# Reading a Binding Site Through Single Swaps

Let's begin with a tryptophan. It sits on a strand of our target, its broad aromatic face available to a partner, with an arginine two positions before it and a glutamate four positions after. A binder that wants this patch has to deal with a flat greasy surface and with charges of both signs. The target is a DUF4440 domain-containing protein from an unclassified Rhodococcus.

The target sequence: MAIEHVIGLEKALLDPATRSSQTELDRLLDPSFEEIGASGRLWTRREMIAALIDAPESEPIKSANFNGRRIADDIVHVTYETWHEDRHARRSSWWRRVDAGWTLLFHQGTPIQAVARKRSADIKTALPR

Our binder is a 69-residue, three-helix miniprotein, and it begins as this sequence: NEEVEVVDDEEADEMVAALKAMLKSGSVKKNAALAKRAVRVLDHKYPFGGDVEDQIYFLVKAVRKELAQ

Predicted structure:
């Protein structure tokens, strides 16, 4: 219901068509939206939209393991994972109810040690079975 | 241990805008020195993607592809 709807909105933000649409970003991003990037940079709503618009064609990002919790009447917390090439991240989003809809208030992705796959291939060769 | 130039967020955003313009105009090779500098700086500053930083990763990848041709 609300949780499933909010997870649907989170998935929509992964869609390249949504990420390149000013109208959709204006609809989905809370006026106070901020994101902490993997670099530690705090991105404002304006900075995020500017970075996404007119960007080159993106590749599909795999996502899975969505879990949502309604922690208040007007707050849904969503966690999930993404994979893109050898990059793996766990992501956390806070959605706020605004009138009849929901907007993304905050997002942060934390890298999961993804580069280990290349090193693990070397280590697997060296490890006993 | 190769040292990479460090820039602040505003300078990084200018580099992003410049690389986007080069791709759009097909002028990456004409501006190869600036493009090579910018992709190195941005790749160092944004080594792992968040949602927005994934777009910088894709930008760097696209510019490197043009430089390699």
């Amino acid at each position: 219901m609300a949780i499933e709807h909010v997870i649907g909105l989170e998935k929509a933000l992964l869609d390249p068509a949504t990420r390149s649409s000013q109208t959709e970003l204006d609809r989905l991003l809370d006026p106070s939206f901020e994101e902490i990037g993997a670099s530690g940079r705090l991105w404002t709503r304006r900075e995020m939209i500017a970075a996404l618009i007119d960007a080159p064609e993106s590749e599909p990002i795999k996502s899975a393991n969505f879990n949502g919790r309604r922690i208040a009447d007007d707050i849904v917390h969503v966690t999930y994972e993404t994979w893109h090439e050898d990059r793996h991240a766990r992501r956390s989003s806070w959605w706020r109810r605004v009138d009849a809809g929901w907007t993304l208030l905050f997002h942060q992705g934390t890298p999961i040690q993804a580069v280990a796959r290349k090193r693990s291939a070397d280590i697997k060769t060296a490890l006993p079975r | 241990n190769e040292e990479v130039e460090v820039v602040d967020d505003e300078e990084a955003d200018e580099m992003v805008a410049a690389l986007k313009a080069m791709l759009k105009s097909g002028s990456v090779k004409k501006n190869a020195a600036l493009a090579k500098r910018a992709v190195r700086v941005l790749d160092h500053k944004y080594p792992f993607g968040g949602d927005v930083e994934d777009q910088i990763y894709f930008l760097v990848k696209a510019v490197r592809k043009e430089l390699a041709q």

One caution: the structures and the changes in binding I describe are all computed predictions; nobody has measured them.

Now some numbers. The tryptophan is the target's W43, the arginine is R41, the glutamate is E47. In the starting model, the binder's helix 1 places D9 and D13 by R41, and K20 reaches a target loop around D54 and A55. The binder's loop, Y46 to G50, runs along the target's strands. Its helix 3 covers W43 and continues to P56, S58 and E59. We change one residue at a time, always on the best design so far, which I'll call the template.

## Trial 1: D9→K

We start on the binder's helix 1, with the swap D9→K. It yields a binder that is predicted to grip the target far less firmly than the template, so the template stays as it is. Before the swap, D9 packs against the target's R41 and forms a salt bridge with it. With K9, the model can't settle on a way to dock the binder. A likely reason is charge: lysine and arginine are both positive, so an attraction becomes a repulsion.

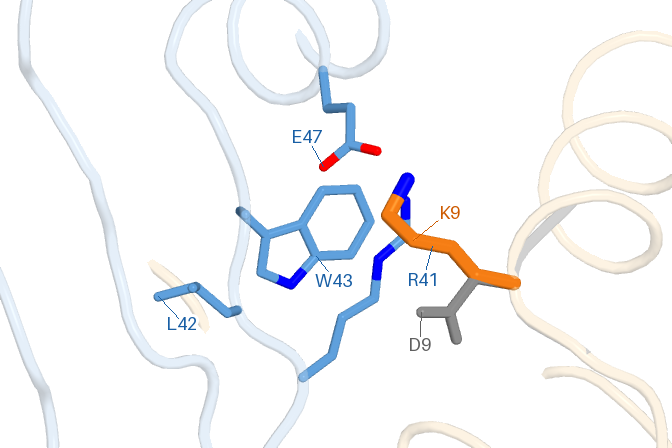
Close-up of D9→K, laid onto the earlier design's pose, with the old side chain gray, the new one orange and the target's R41, L42, W43 and E47 blue. Here and below, any dashes link polar atoms that lie close in one sampled model; the text goes by what most predictions agree on, which may be fewer bonds.

## Trial 2: L59→I

Over to the binder's helix 3, and the swap L59→I. This variant is expected to show binding on par with the template, which we keep. L59 rests against the target's P56, and I59 does the same. Around it, some contacts trade places: P47 loses its backbone hydrogen bond to R87 while F48 gains one, and Y57 lets go of H84 and E85. The even result plausibly reflects how alike the two side chains are, both greasy and equal in size.

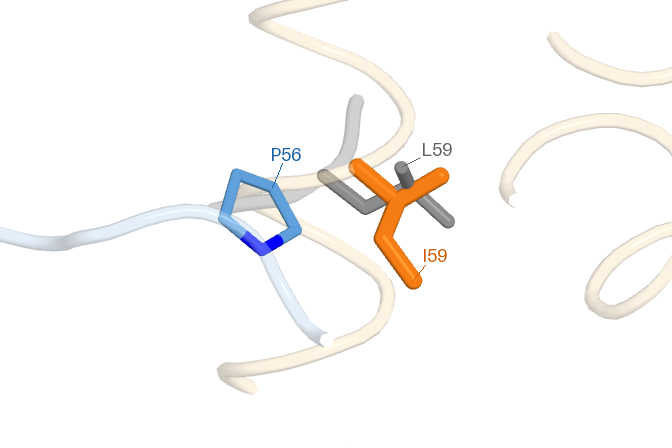
Close-up of L59→I beside the target's P56.

## Trial 3: D13→S

Back on helix 1, one turn along from D9, the swap is D13→S. The model suggests that it leaves affinity for the target far lower than before, and the template is unchanged. D13 forms a salt bridge with the target's R41, although it also sits near E47, which shares its negative charge. With S13 there is no docking the model trusts. Serine has neither a charge for R41 nor much surface to offer in its place, which may be the trouble.

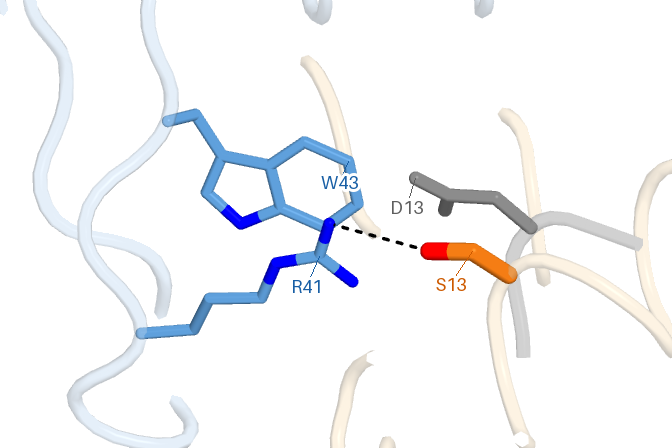
Close-up of D13→S with the target's R41 and W43.

## Trial 4: K45→G

This swap, K45→G, sits in the binder's helix 2, just before the loop. From what the model says, it likely diminishes binding, and by a wide margin, so the template stands. Yet K45 only grazes the target's S39, and the glycine variant gets no reliable docking at all. Such a slight contact doesn't explain such a large loss. Perhaps the harm is inside the binder, since glycine tends to loosen a helix, but the contacts can't tell us.

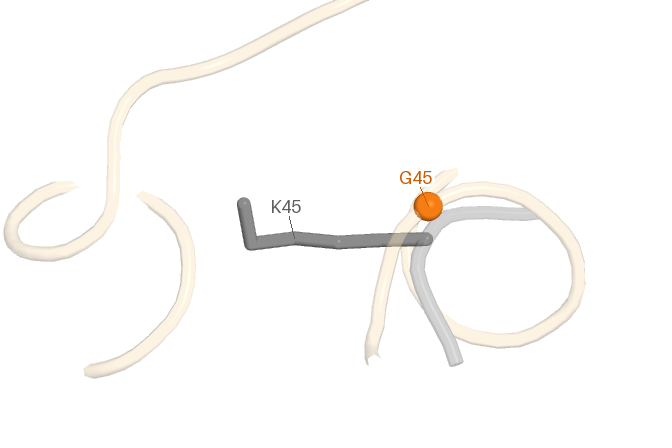
Close-up of K45→G, laid onto the earlier design's pose, where no target residue is close enough to be drawn.

## Trial 5: P47→D

Now the binder's loop, with P47→D. Evaluated for its effect on binding to the target, the swap gets a strongly unfavorable predicted call, and we keep the template. P47 gives a backbone hydrogen bond to the target's R87. D47 holds no lasting contact, and the whole binder shifts. K20 loses its packing on D54, E53 its hydrogen bond to the backbone of A38, and Y57 its packing on H84. Proline is rigid and nonpolar, aspartate is neither, and that difference may be what unsettles the loop.

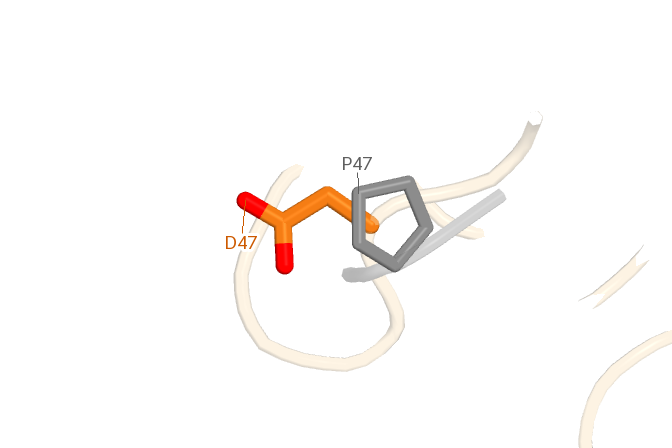
Close-up of P47→D, with the old binder laid onto the new pose and no target residue close enough to be drawn.

## Trial 6: F58→K

On helix 3, the swap is F58→K. It yields a binder predicted to grip the target just as firmly as the template, which carries on unchanged. F58 packs against the target's S58, E59 and H84. K58 keeps S58 and H84, adds P56, and forms a hydrogen bond with S58. Elsewhere K20 gives up hydrogen bonds to the backbone of A50 and I53 but gains a salt bridge with D54, and D51 gains one with R19. Lysine gives up the ring but keeps a long side chain, and its positive charge should be at ease near the acidic E59.

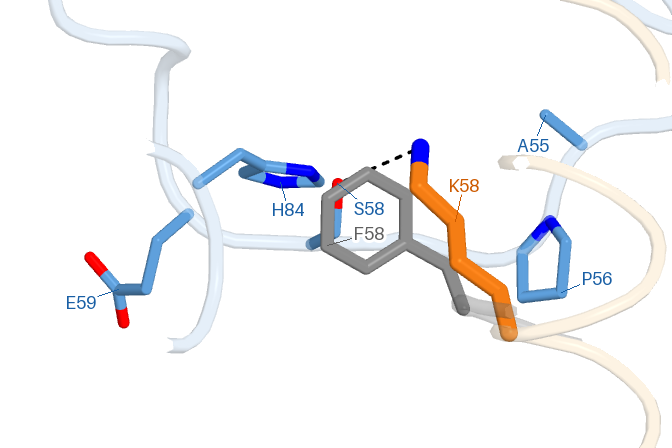
Close-up of F58→K with the target's A55, P56, S58, E59 and H84.

## Trial 7: G50→E

In the loop again, we try G50→E. The variant is expected to show binding on par with the template, so nothing is carried forward. G50 has only a marginal contact with the target's R91. E50 packs on A38 and makes a salt bridge with R91, a natural match of opposite charges. In exchange, K20 loses its hydrogen bonds to the backbone of A50 and I53, and V52 loses its backbone hydrogen bond to E35. Those losses may offset the new salt bridge.

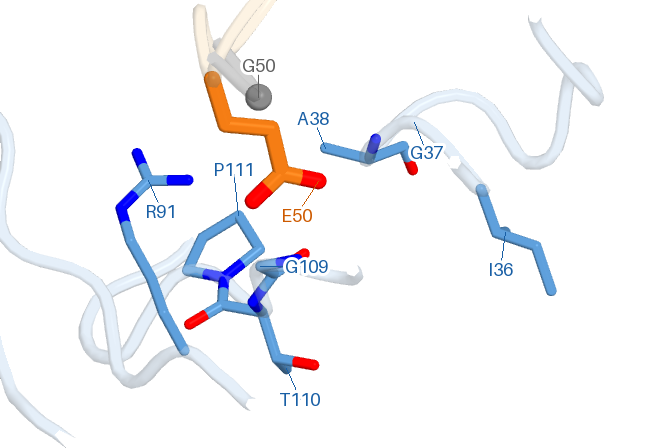
Close-up of G50→E with the target's I36, G37, A38, R91, G109, T110 and P111.

## Trial 8: D13→W

We return to position 13 on helix 1, this time with D13→W. The model suggests that this swap leaves affinity for the target where it was, and the template keeps its aspartate. The salt bridge with R41 is gone. Instead, W13 packs on the target's W43, E47 and A51. P47 picks up A38 and S39 but drops its backbone hydrogen bond to R87, and F48 leaves P111. Here a large aromatic surface seems to make up for the missing charge.

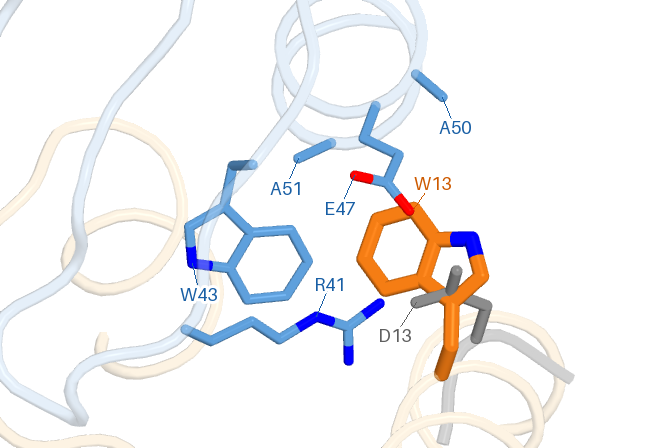
Close-up of D13→W with the target's R41, W43, E47, A50 and A51.

## Trial 9: D13→E

Same position, and a swap that keeps the charge: D13→E. From what the model says, it likely diminishes binding severely, so the template remains. D13 pairs with the target's R41, and glutamate could do so in principle, but the model finds no dependable docking for E13. So a negative charge is not enough here. The longer side chain may fit poorly, with the acidic E47 close by, though the contacts don't prove it.

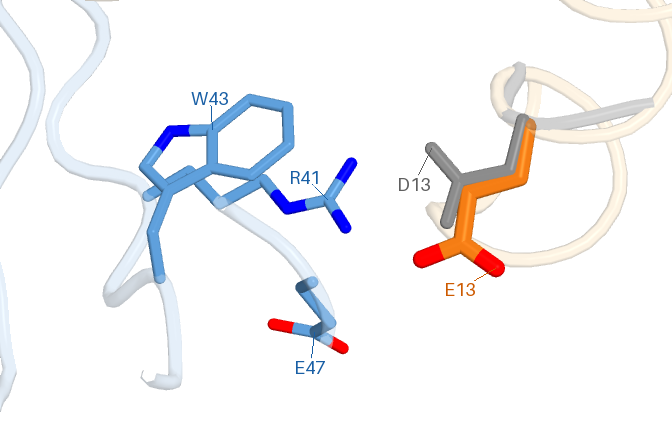
Close-up of D13→E, laid onto the earlier design's pose, with the target's R41, W43 and E47.

## Trial 10: A62→S

Toward the far end of helix 3, the swap is A62→S. Evaluated for its effect on binding to the target, it gets a favorable predicted call, and S62 enters the template. What's curious is that A62 packs on the target's P56, while S62 hardly reaches it. Meanwhile P47 gains packing on A38 and S39, and F48 on I61. K20 loses its hydrogen bonds to the backbone of A50 and I53, and P47 its backbone hydrogen bond to R87. With gains and losses this mixed, the contacts don't really explain the predicted improvement.

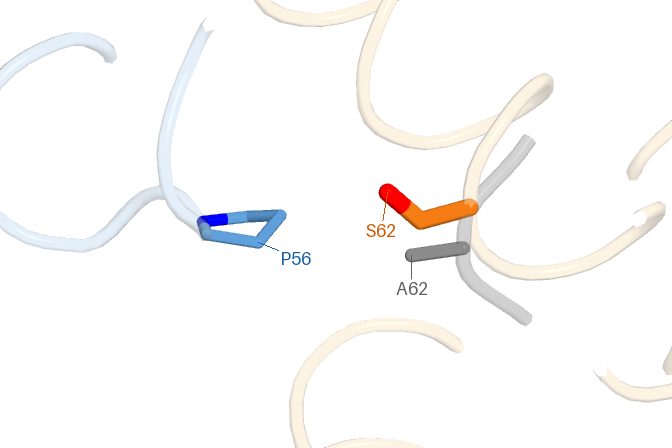
Close-up of A62→S with the target's P56.

## Trial 11: G49→E

With S62 in place, we go to the loop for G49→E. It yields a binder that, by prediction, grips the target far less firmly than the template, so glycine stays. G49 shares a backbone-to-backbone hydrogen bond with the target's G109. E49 packs on R87 instead, and K20 gains hydrogen bonds to the backbone of A50, A51 and I53. But the neighboring F48 loses its packing on I61, T82 and W83. Perhaps a bulky side chain, where there was none, crowds that phenylalanine out.

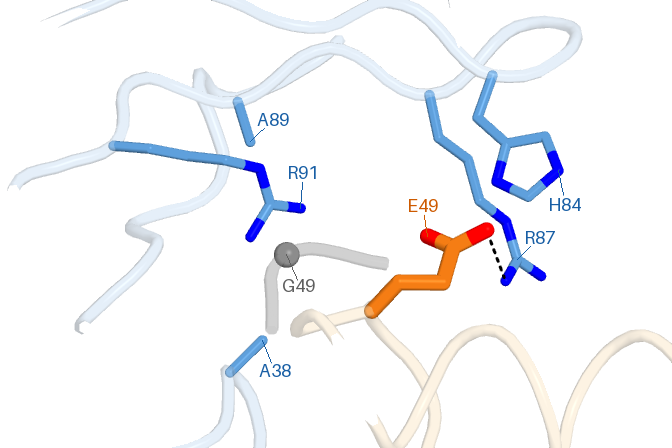
Close-up of G49→E with the target's A38, H84, R87, A89 and R91.

## Trial 12: Y46→E

Still in the loop, the swap is Y46→E. The variant is predicted to show much weaker binding than the template, which we leave alone. Y46 packs on the target's S39 and W43 and forms a hydrogen bond with R41. With E46, the docking is no longer credible to the model. Glutamate might have suited R41 by charge, but it has no aromatic ring to lay against W43, and that is the likelier cost.

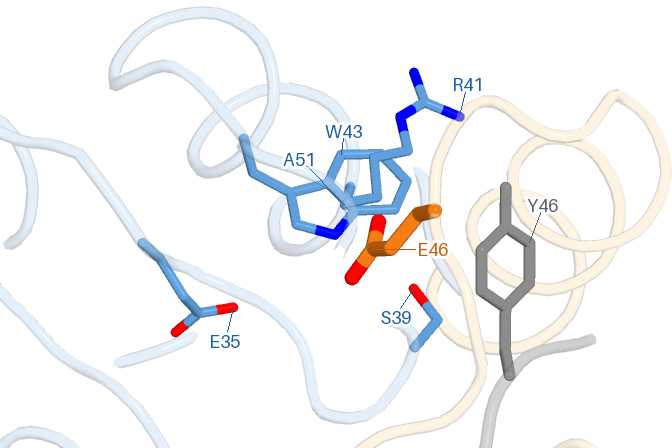
Close-up of Y46→E, laid onto the earlier design's pose, with the target's E35, S39, R41, W43 and A51.

## Trial 13: D13→Y

Position 13 once more, now with D13→Y. The model suggests that this leaves affinity for the target far lower than before, so aspartate keeps its place. The salt bridge with R41 goes, and Y13 packs on E47. D9 gains a backbone hydrogen bond to R41, Y46 packs on R41, and D54 pairs with R87. Against that, F48 loses I61, T82 and W83. Tryptophan also gave up the salt bridge here, on an earlier template, at no predicted cost, so lost charge can't be the whole story. The loss of F48's greasy contacts may matter more.

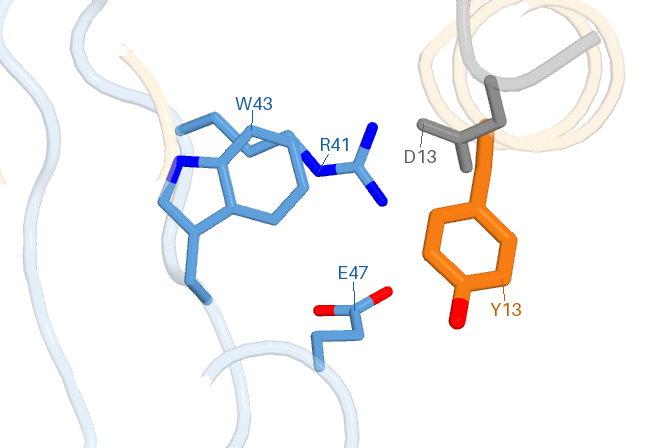
Close-up of D13→Y with the target's R41, W43 and E47.

## Trial 14: G50→A

Next in the loop is G50→A. From what the model says, the swap likely diminishes binding, a plain loss rather than a collapse, and the template keeps its glycine. G50 lightly touches the target's E35, R91 and H107; A50 lightly touches A38 and R91. K20 gains a hydrogen bond to the backbone of A51, while P47 loses A38 and S39, and F48 loses I61. Unlike glutamate, alanine brings no charge for R91, so it may have little to offer against those losses.

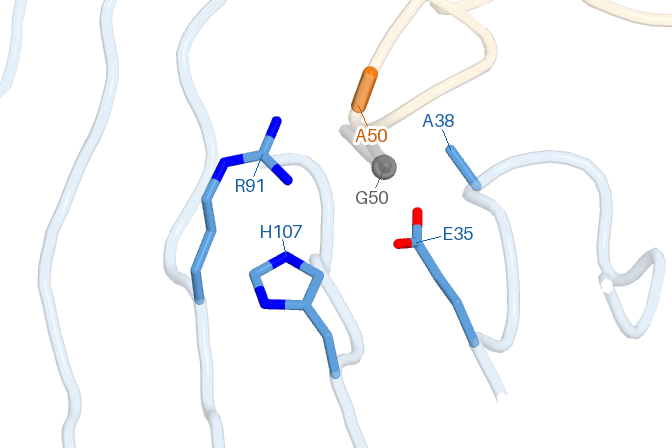
Close-up of G50→A with the target's E35, A38, R91 and H107.

## Trial 15: V52→A

In the first half of helix 3, facing the tryptophan we opened with, the swap is V52→A. Evaluated for its effect on binding to the target, it gets a favorable predicted call, and A52 joins S62 in the template. V52 packs on the target's W43, M48 and A51, with a backbone hydrogen bond to E35. A52 gives up only A51. K20, over on helix 1, gains hydrogen bonds to the backbone of A50, A51 and I53. A smaller side chain may let the two surfaces settle better, though that is a guess.

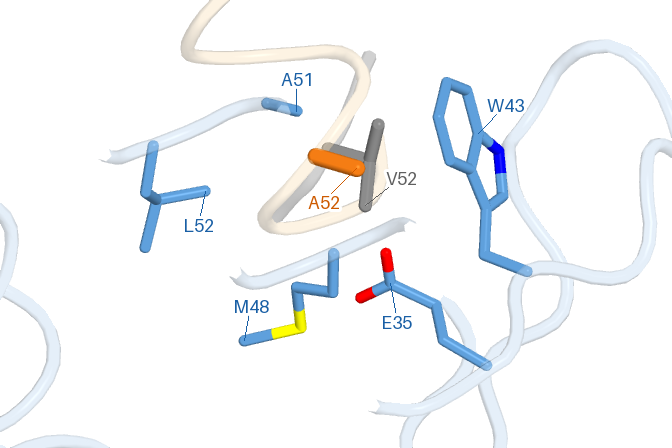
Close-up of V52→A with the target's E35, W43, M48, A51 and L52.

## Trial 16: D51→Y

Right next door on helix 3, the swap is D51→Y. It yields a binder predicted to grip the target more firmly than the template, so Y51 is carried forward with A52 and S62. D51 has a salt bridge with the target's R19, but it also sits close to E35, another negative charge. Y51 gives up R19 and packs on L13, L14, M48, L104 and H107, with hydrogen bonds to E10 and Y80. The backbone hydrogen bond to E35 survives. F48 loses T82 and A89. The likely gain is a large aromatic ring among greasy neighbors, with a hydroxyl for the polar ones.

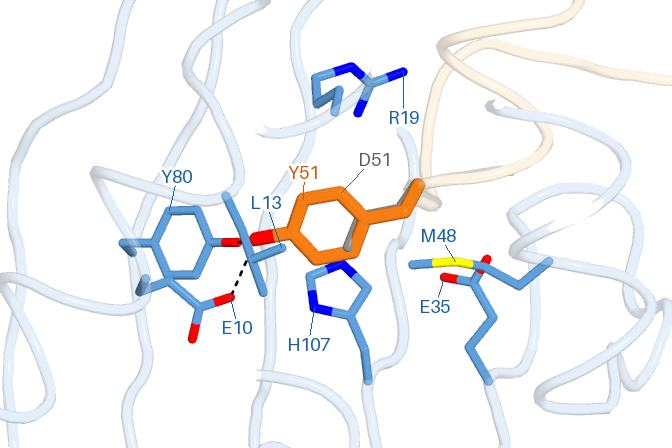
Close-up of D51→Y with the target's E10, L13, R19, E35, M48, Y80 and H107.

## Trial 17: F58→D

Position 58 returns, with F58→D. The variant is predicted to show much weaker binding than the template, which keeps its phenylalanine. F58 packs on the target's S58, E59, I61 and H84. For D58, the model offers no docking it can stand behind. Lysine was tolerated here on an earlier template, so the ring isn't strictly required. Aspartate, though, is short and negative, and it would sit near the negative E59.

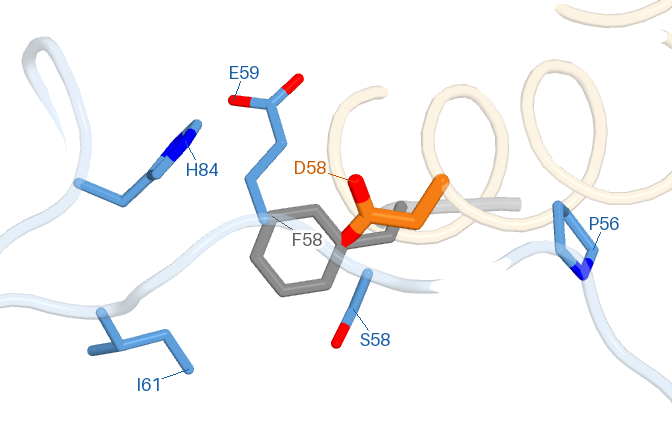
Close-up of F58→D, laid onto the earlier design's pose, with the target's P56, S58, E59, I61 and H84.

## Trial 18: K61→E

One turn or so along helix 3, the swap is K61→E. The model suggests that it leaves affinity for the target where it was, and the template keeps its lysine. K61 packs on the target's E59 and makes salt bridges with E59 and E85. E61 holds no stable contact, as you'd expect of a negative side chain near two others. But K65, one turn further on, picks up a salt bridge with E59, which may cover part of the loss.

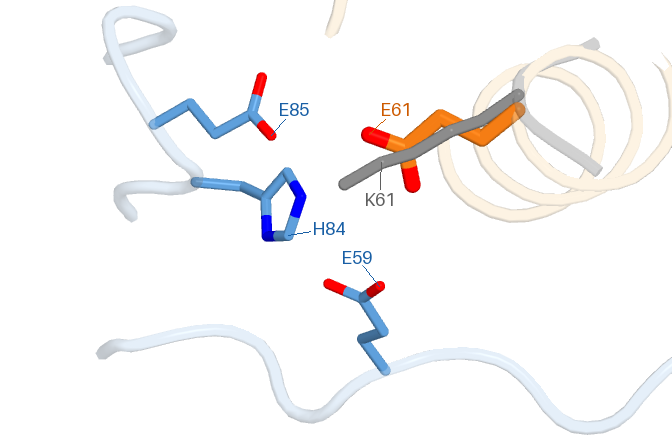
Close-up of K61→E with the target's E59, H84 and E85.

## The best design

The overall best carries D51→Y/V52→A/A62→S, and its predicted binding is far better than that of the starting design. The model is confident in the interface. Here is the full sequence: NEEVEVVDDEEADEMVAALKAMLKSGSVKKNAALAKRAVRVLDHKYPFGGYAEDQIYFLVKSVRKELAQ

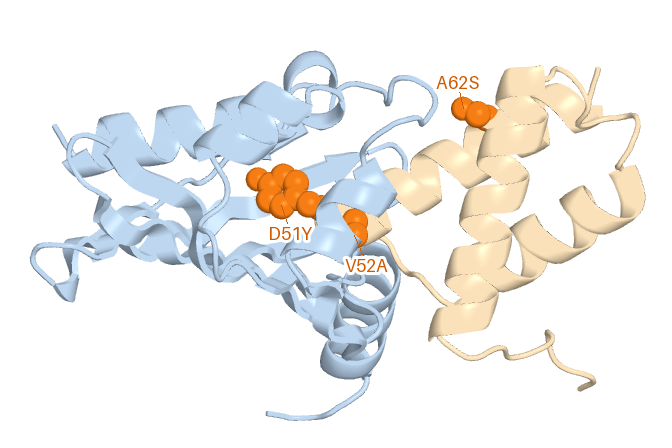
The whole final complex, target pale blue and binder pale orange, with the side chains that differ from the start shown as orange spheres.

## What this target wants from a binder

Start at R41. The predictions favor an aspartate at binder position 9, and lysine there fares badly. Position 13 also favors aspartate. Serine, glutamate and tyrosine all look much worse, while tryptophan holds even, so neither charge nor aromaticity alone is the rule.

Around W43, the predictions favor an aromatic residue at 46, not glutamate, and a small one at 52, where alanine beats valine. E53 also touches W43, but we never vary it, so its worth is untested.

The clearest chemical lesson is at position 51. The target's L13, L14, M48, L104 and H107, with E10 and Y80 nearby, favor a tyrosine over an aspartate.

In the loop, the predictions favor keeping proline at 47 rather than aspartate, and glycine at 49 rather than glutamate. Position 50 is less strict: glutamate breaks even, alanine costs something. Avoid glycine at 45, even though that residue hardly meets the target.

Near E59, the predictions favor phenylalanine or lysine at 58 and warn against aspartate. Position 61 accepts either charge, perhaps because K65 can help. By P56, leucine and isoleucine serve equally at 59, and serine is favored over alanine at 62, for reasons the contacts leave open.

So, in short: acids for R41, an aromatic ring by W43, a tyrosine among the leucines, and no added negative charge at 58. All of that is what the model favors, and only an experiment can say whether the protein agrees.